# Supplementary Note: Side-Chain Changes at a Nanobody Interface on an FeoA-like Domain

## The target surface and the starting nanobody

An arginine on a helix is the most distinctive residue of this site: a positive charge beside a largely hydrophobic patch. It belongs to a ferrous iron transporter FeoA-like domain-containing protein from Methanomicrobia, of which the chain below may be one domain. The binder is a nanobody. Both chains are numbered sequentially as shown.

Target sequence: MMLTDLNSNDRARVTAIVGGHGFRQQLALRGIADGCTVKIISCSRGPVIVEVKGSILALGRGMAQKIRVMRLNS

Starting nanobody sequence: EVQLLESGGGLVQPGGSLRLSCAASGRTFSILYMAWFRQAPGKERELVSEIESSGITDYADSVKGRFTISRDNSKNTLYLQMNSLKPEDTAVYYCNAVRVVRRRVYHYWGQGTLVTVSS

Predicted structure:
């Protein structure tokens, strides 16, 4: 599933990032890489707002649609 | 709160250029994201370009290579440089900003600026 498929307050693990090396490097500088955990703050139309490693980030929908995740909520 | 005012729209011939501006005022410190959307008559509003606080940008496929988004943080102003304009770019262009305060998310929209590309 993609990051854009999650709901508010969902926690998930990044399983893959679809894109070139530069794209993955840009996300890694912001703390987003394979294996990291994210929490969804807001997932309305527009950007996906996430918390990663204690920081809050706004991910454009185009970028968020390229981030494959596995939901961790139970 | 946050107010967004677009400007720079107008009438231009195909192949022409325009530069849109969006001045943000109010509590702009916590704006994490800004974007341009457009809405043509009878169509849904669509994302044109976006810029995140880190400076990362993205574009709709239909405008890649022709449009450039940028932001001047010292003036709290978002820009859209539109080159090689086509009649299908005719729309009202809207500025969007997203602000996050104490984990609450706020969306702000301008009133829009009309761009008409007509031969």
């Amino acid at each position: 599933m993609m990051l854009t498929d999650l709901n508010s307050n969902d926690r998930a693990r990044v399983t893959a990032i679809v894109g070139g090396h530069g794209f993955r490097q840009q996300l890694a500088l912001r703390g987003i890489a394979d294996g990291c955990t994210v929490k969804i703050i807001s997932c309305s139309r527009g950007p996906v707002i996430v918390e990663v490693k204690g920081s809050i980030l706004a991910l454009g929908r185009g970028m968020a649609q390229k981030i494959r995740v596995m939901r961790l909520n139970s | 709160e946050v107010q967004l005012l677009e400007s720079g729209g107008g009438l231009v011939q195909p192949g022409g250029s325009l530069r849109l501006s969006c001045a943000a005022s109010g509590r702009t410190f916590s704006i994490l994201y800004m974007a341009w959307f457009r809405q043509a008559p009878g169509k849904e509003r669509e994302l044109v370009s976006e810029i995140e606080s880190s400076g990362i940008t993205d574009y709709a496929d239909s405008v890649k290579g022709r449009f450039t988004i940028s932001r001047d943080n010292s003036k709290n102003t978002l820009y859209l440089q539109m080159n090689s304009l086509k009649p299908e770019d005719t729309a009202v262009y809207y500025c969007n900003a997203v602000r996050v305060v104490r984990r609450r998310v706020y969306h702000y929209w301008g009133q829009g600026t009309l761009v008409t590309v007509s031969s």

That arginine is target R30. Near it lie Q26 and M63 on helices, the strand residues I56 to L59, and the loop residue G60. Target I49 and E51 line a second strand, with P47 in a loop. In the starting model, binder E52 paired with R30, binder I56 covered Q26 and M63, and CDR3 lay along the strands.

Every structure and every verdict here was computed, not measured, so whether any of these designs really binds is unknown.

## CDR1 and CDR2 beside R30 and G60

The first variant combined Y33->R, E52->N and I56->D. In the parent, Y33 packed against target P47. E52 formed a salt bridge with R30, hydrogen-bonded to the backbone of G60 and touched L59, while I56 covered Q26 and M63. This variant was less likely to bind, by the model, and the parent stayed in place. None of the new side chains was placed reliably. Losing the acid opposite R30 and putting a charge where I56 had met M63 are both plausible causes, but the mutations cannot be separated.

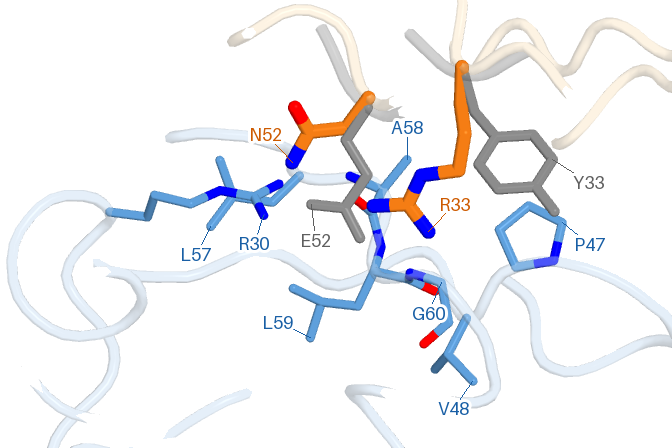
Y33->R and E52->N laid onto the parent's pose, with old side chains gray, new ones orange and target residues, including R30, P47 and G60, blue. These views use one predicted model apiece and draw its polar contacts as dashes; the text follows the consensus of the predictions, so the two can differ.

The next variant carried E52->Y alone, replacing the same acid that met R30, L59 and the backbone of G60. It was predicted to diminish binding, and the parent was kept. The model gave no dependable position for Y52. Tyrosine is uncharged, so it probably could not replace the ion pair with R30.

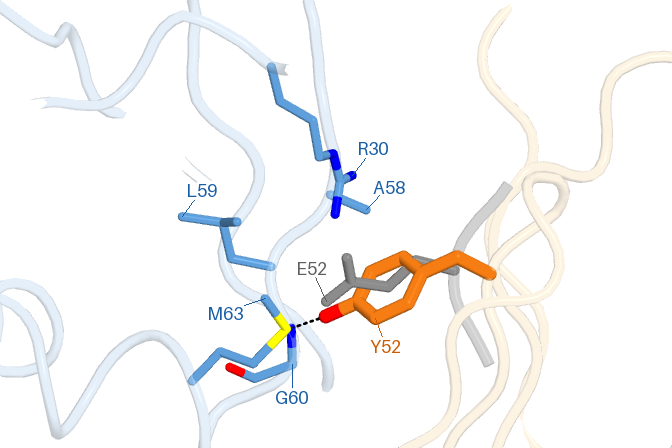
E52->Y near target R30, L59, G60 and M63.

At the same position, E52->R exchanged the acid for a base, with the same three parent contacts at stake. The mutation was computed to be unfavorable and was not carried forward. Again the new side chain had no trustworthy placement. A positive charge near R30 would be expected to repel it, which is the likeliest reason.

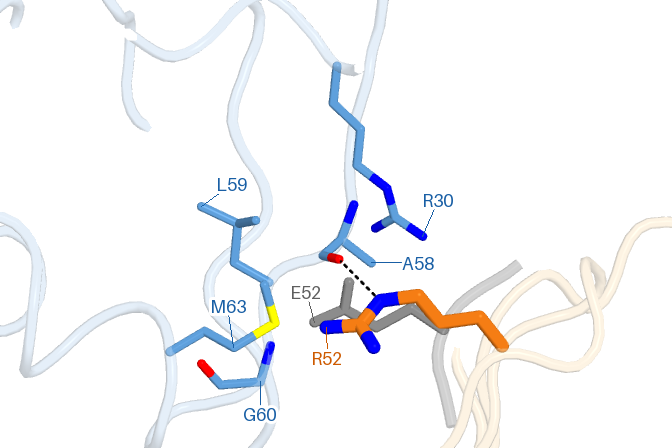
E52->R near target R30, L59, G60 and M63.

## From the helix edge to the CDR3 strand

Another variant joined L32->R, D58->E and V105->M. In the parent, L32 rested on target A58, D58 made only marginal contact with G62 and M63, and V105 packed on S42 and I49. Together the changes were predicted to be neutral, and the parent was retained. R32 hydrogen-bonded to the backbone of target I56, E58 formed a salt bridge with K66, and M105 added P47 to its contacts. Binder E50 also gained contacts with M63. However, E52 lost its salt bridge with R30 and V100 its contact with target I56, so gains and losses may have offset one another.

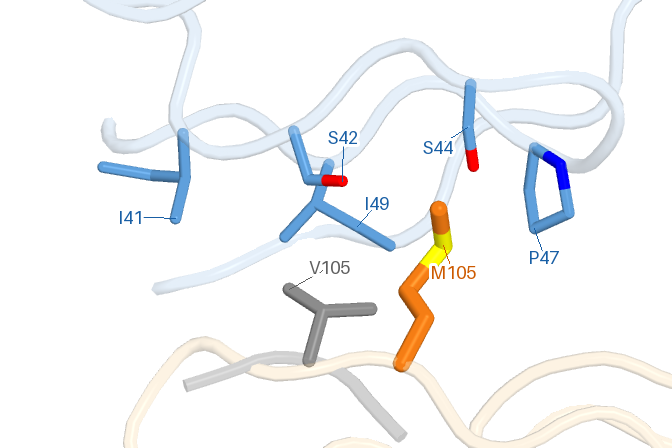
V105->M beside target S42, P47 and I49.

R103->M was tested by itself. The parent's R103 formed a salt bridge with target E51 but also sat close to the like-charged K39. The model saw essentially no difference in binding, and the parent was unchanged. M103 packed on target I41 and I56 instead. Hydrophobic contact may have compensated for the lost ion pair, while the nearby like charge was also removed.

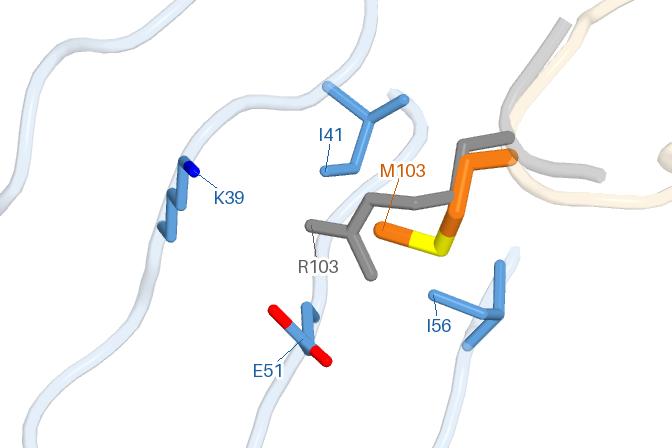
R103->M among target K39, I41, E51 and I56.

## The Q26 and M63 surface

I56->F altered the CDR2 residue that packed on Q26 and M63. The mutation was expected to enhance affinity, and the F56 design became the parent. F56 kept the same two partners. Its larger aromatic side chain probably covers them more fully.

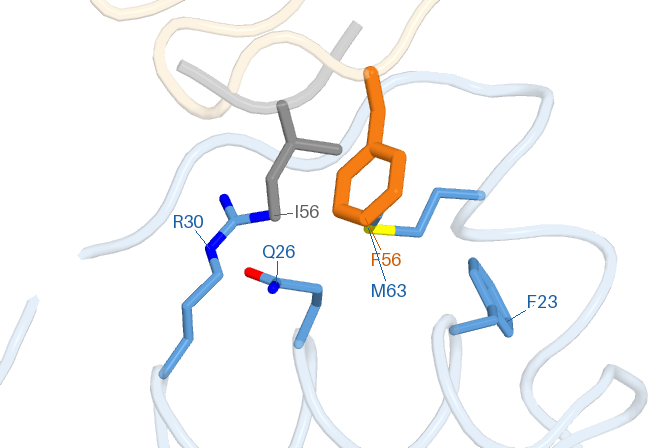
I56->F against target Q26 and M63, with F23 and R30 nearby.

A triple variant brought together Y33->F, F56->G and R103->A. In the new parent, Y33 packed on G46, P47 and G60, and F56 on Q26 and M63. R103 paired with E51 and touched target I56, with K39 still close by. The combination was predicted to be strongly deleterious and was dropped. No replacement had a reliable pose. Glycine has no side chain with which to cover Q26 and M63, a likely contributor, though the three effects remain entangled.

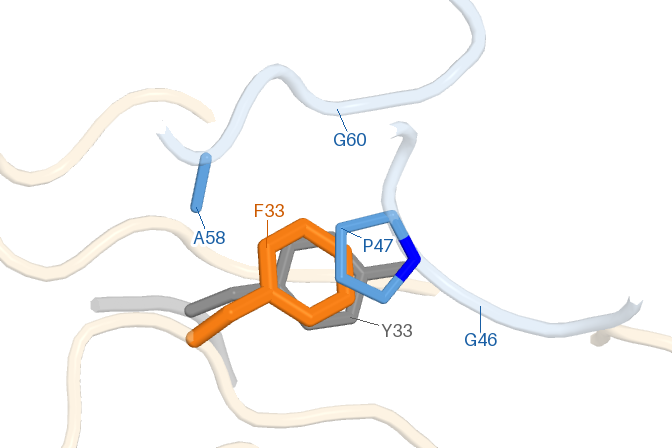
Y33->F beside target G46, P47 and G60.

## CDR2 and CDR3 across the central strand

E52->S was paired with V98->L. E52 held the salt bridge with R30 and the hydrogen bond to the backbone of G60, and also packed on L59, G60 and M63; V98 packed on P47. By the model, this variant was far less likely to bind, leaving the parent as it was. Neither new side chain was confidently positioned. Serine is short and uncharged, so loss of the R30 pairing is a reasonable suspect, but the part played by V98->L is unknown.

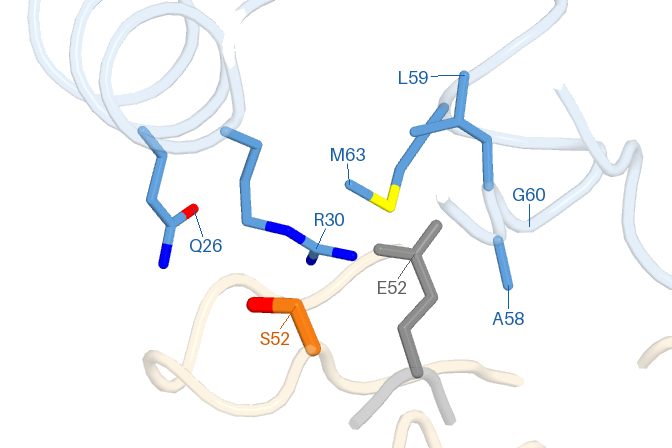
E52->S near target R30, L59, G60 and M63.

The following variant held S30->G and V100->I. S30 had no steady contact with the target, whereas V100 packed on target I49 and I56. The pair was predicted to boost binding and was carried forward as the new parent. I100 now packed on target I56, L57 and A58. Elsewhere, binder F56 reached F23, and R103 gained a hydrogen bond to the backbone of target G54 and moved away from K39; L32 lost A58 and V105 lost S42. The bulkier isoleucine suits this hydrophobic strand, but S30->G cannot be excluded as a contributor.

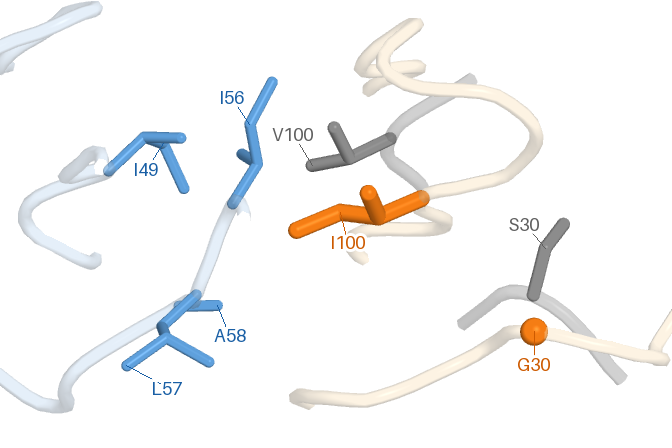
S30->G and V100->I, with target I49, I56, L57 and A58 drawn.

## Charges at R30 and E51

S54->D was joined to R103->V. S54 made only marginal contact with Q26 and R30; R103 held E51 by a salt bridge, hydrogen-bonded to the backbone of target G54 and packed on target I56. The double variant was computed to be unfavorable, so the parent stood. D54 did form a salt bridge with R30, but V103 only grazed target I56, and E52 lost its packing on G60. Loss of the polar contacts at 103 may have outweighed the new ion pair.

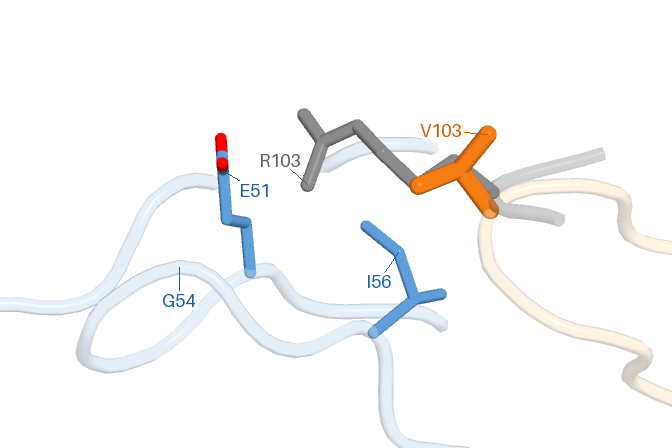
R103->V near target E51, G54 and I56.

Three CDR2 mutations came next as a set: E52->Y, S54->D and D58->Y. E52 still paired with R30, hydrogen-bonded to the backbone of G60 and packed on L59, G60 and M63; S54 lay loosely by Q26 and R30, and D58 packed on G62. This variant was more likely to bind, by the model, and became the parent. D54 took up the salt bridge with R30, Y52 kept the hydrogen bond to G60 and packed on M63, and Y58 added a hydrogen bond to Q65. V98 also gained A58 and H107 gained I49, while I100 lost A58. The likely benefit is that R30 kept an acidic partner while position 52 became aromatic, though the three mutations were not separated.

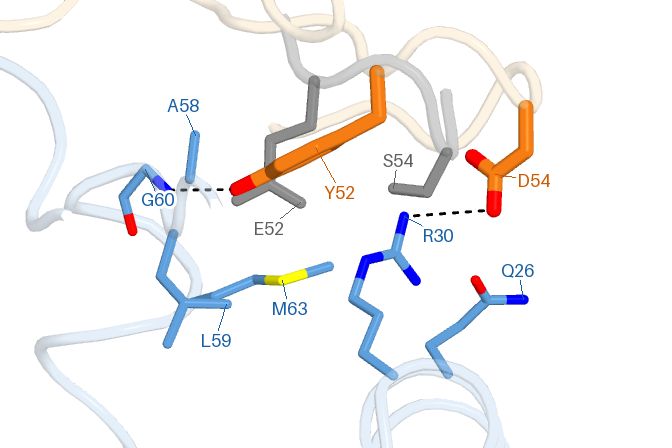
E52->Y and S54->D around target R30, G60 and M63.

## CDR1 and the two ends of the contact

L32->V trimmed a CDR1 side chain that had no steady contact in the current parent. It was predicted to be beneficial, and V32 was carried forward. The new residue only brushed target A58, so the contacts do not explain the gain.

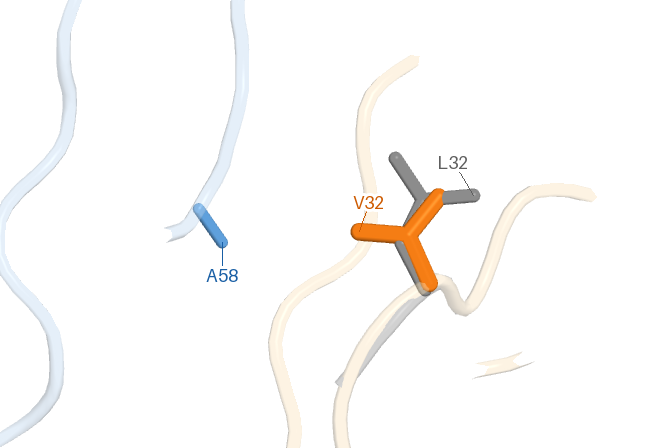
L32->V beside target A58.

Y33->F, D54->S and R103->L were then combined. Y33 packed on P47 and G60, D54 held R30 by a salt bridge, and R103 paired with E51, hydrogen-bonded to the backbone of target G54 and packed on target I56. The set was expected to reduce affinity severely, and the parent was kept. F33 retained both contacts and S54 hydrogen-bonded to R30, but L103 kept only I56; E50 gained a hydrogen bond to the backbone of R61. The loss of two ion pairs is the plainest explanation, without assigning shares.

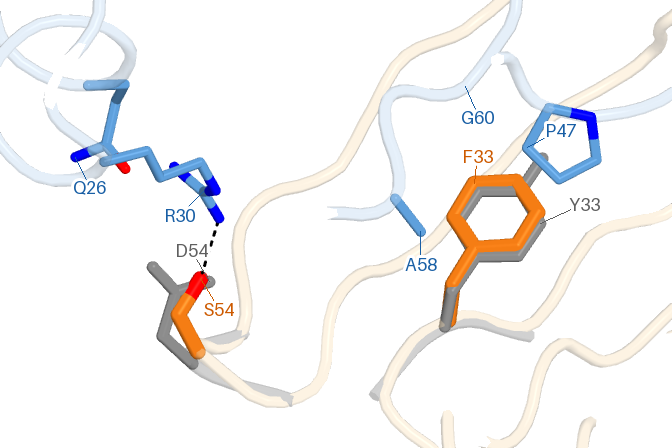
Y33->F and D54->S, with target Q26, R30, P47 and G60 drawn.

## The G60 to M63 turn and the strand beside it

One double variant contained E50->W and I100->P. E50 packed on G60 and hydrogen-bonded to the backbone of G62, while I100 packed on target I56 and L57. Binding was predicted to fall sharply, and the parent remained. W50 packed on G60 and M63 without the hydrogen bond, and P100 hardly met target I56. Y52 gained contacts with A58, but framework F37 and L47 lost G46 and R61, and Y58 lost its hydrogen bond to Q65. Either mutation could have caused the loss.

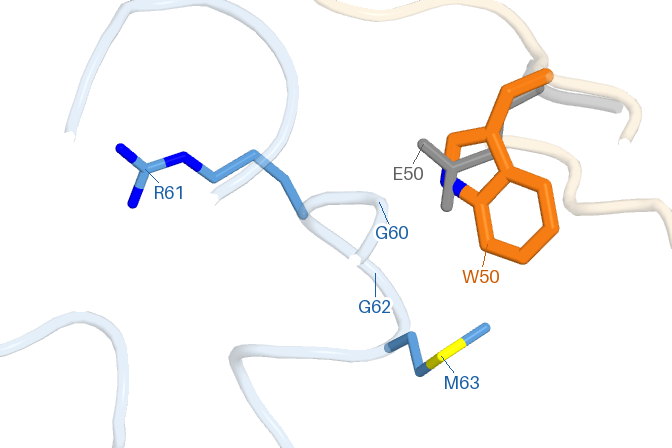
E50->W near target G60, R61, G62 and M63.

E50->A with V98->L changed the same acid, along with the valine packed on P47 and A58. The pair was computed to be highly unfavorable and went no further. Neither new residue had a dependable pose. Alanine cannot make the side-chain hydrogen bond to G62, which may matter, but V98->L was present too.

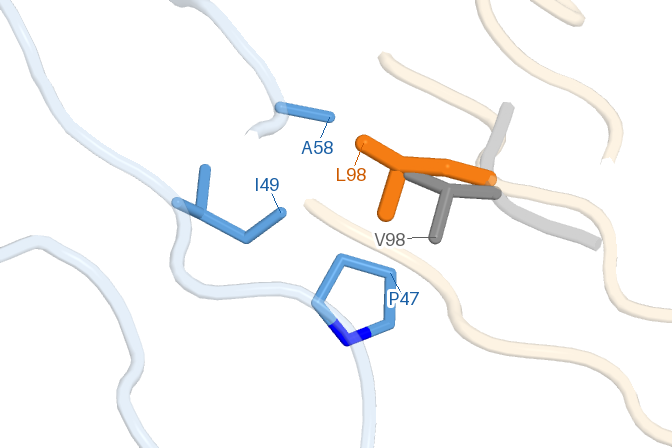
V98->L near target P47, I49 and A58.

Y52->F removed only the hydroxyl from the tyrosine that hydrogen-bonded to the backbone of G60 and packed on M63. This single mutation was predicted to be strongly deleterious, and Y52 was retained. F52 still packed on M63 but lost the hydrogen bond, the probable cause. Contacts from Y33 to G60 and E50 to G62 also disappeared, despite a new H107 hydrogen bond to S42.

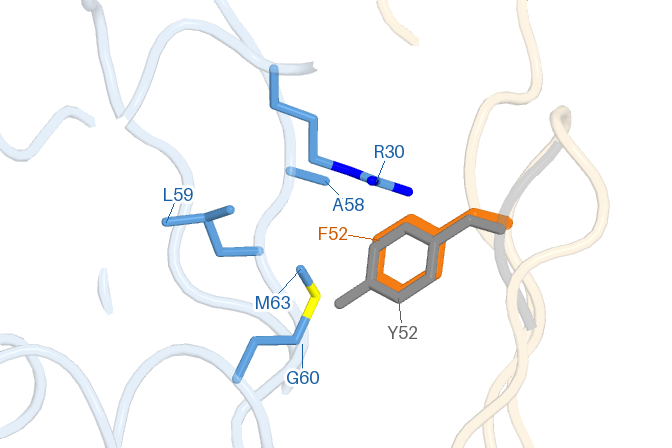
Y52->F beside target R30, L59, G60 and M63.

## The best design and what this target wants from a binder

The best design overall was the parent that carried V32 and Y52, predicted to bind far better than the start. It combined S30->G, L32->V, E52->Y, S54->D, I56->F, D58->Y and V100->I.

Best nanobody sequence: EVQLLESGGGLVQPGGSLRLSCAASGRTFGIVYMAWFRQAPGKERELVSEIYSDGFTYYADSVKGRFTISRDNSKNTLYLQMNSLKPEDTAVYYCNAVRIVRRRVYHYWGQGTLVTVSS

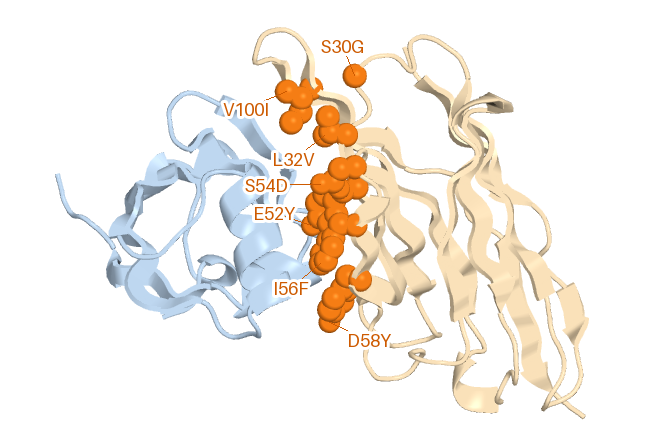
The whole complex, with the target pale blue, the nanobody pale orange and the side chains changed from the start shown as orange spheres.

For R30, the predictions favor an acidic partner from CDR2. E52 filled that role at first, and D54 did so later. Replacing E52 alone with tyrosine or arginine was unfavorable, yet tyrosine was accepted alongside D54 and Y58. Position 52 therefore depends on its neighbors; once Y52 is in place, its hydroxyl appears important.

At position 56, a large aromatic side chain is favored over Q26 and M63. Aspartate and glycine there appeared only in losing combinations. Isoleucine at 100 suits the strand at target I56 and L57, although its gain came together with S30->G, and proline was tested only beside E50->W.

The models favor keeping E50 near G60 and G62, Y33 near P47 and G60, and V98 near P47 and A58, but their replacements were never tested alone. R103 offers a salt bridge to E51; methionine was neutral in the starting design, while alanine, valine and leucine appeared only in losing combinations. The aromatic Y58 is a reasonable choice near G62 and Q65, with its own share unproven, and V32 is favored for reasons the contacts leave open.

Above all, the predictions advise against placing a positive charge at position 52 near R30, leaving R30 without an acidic partner, or giving up the hydroxyl of Y52.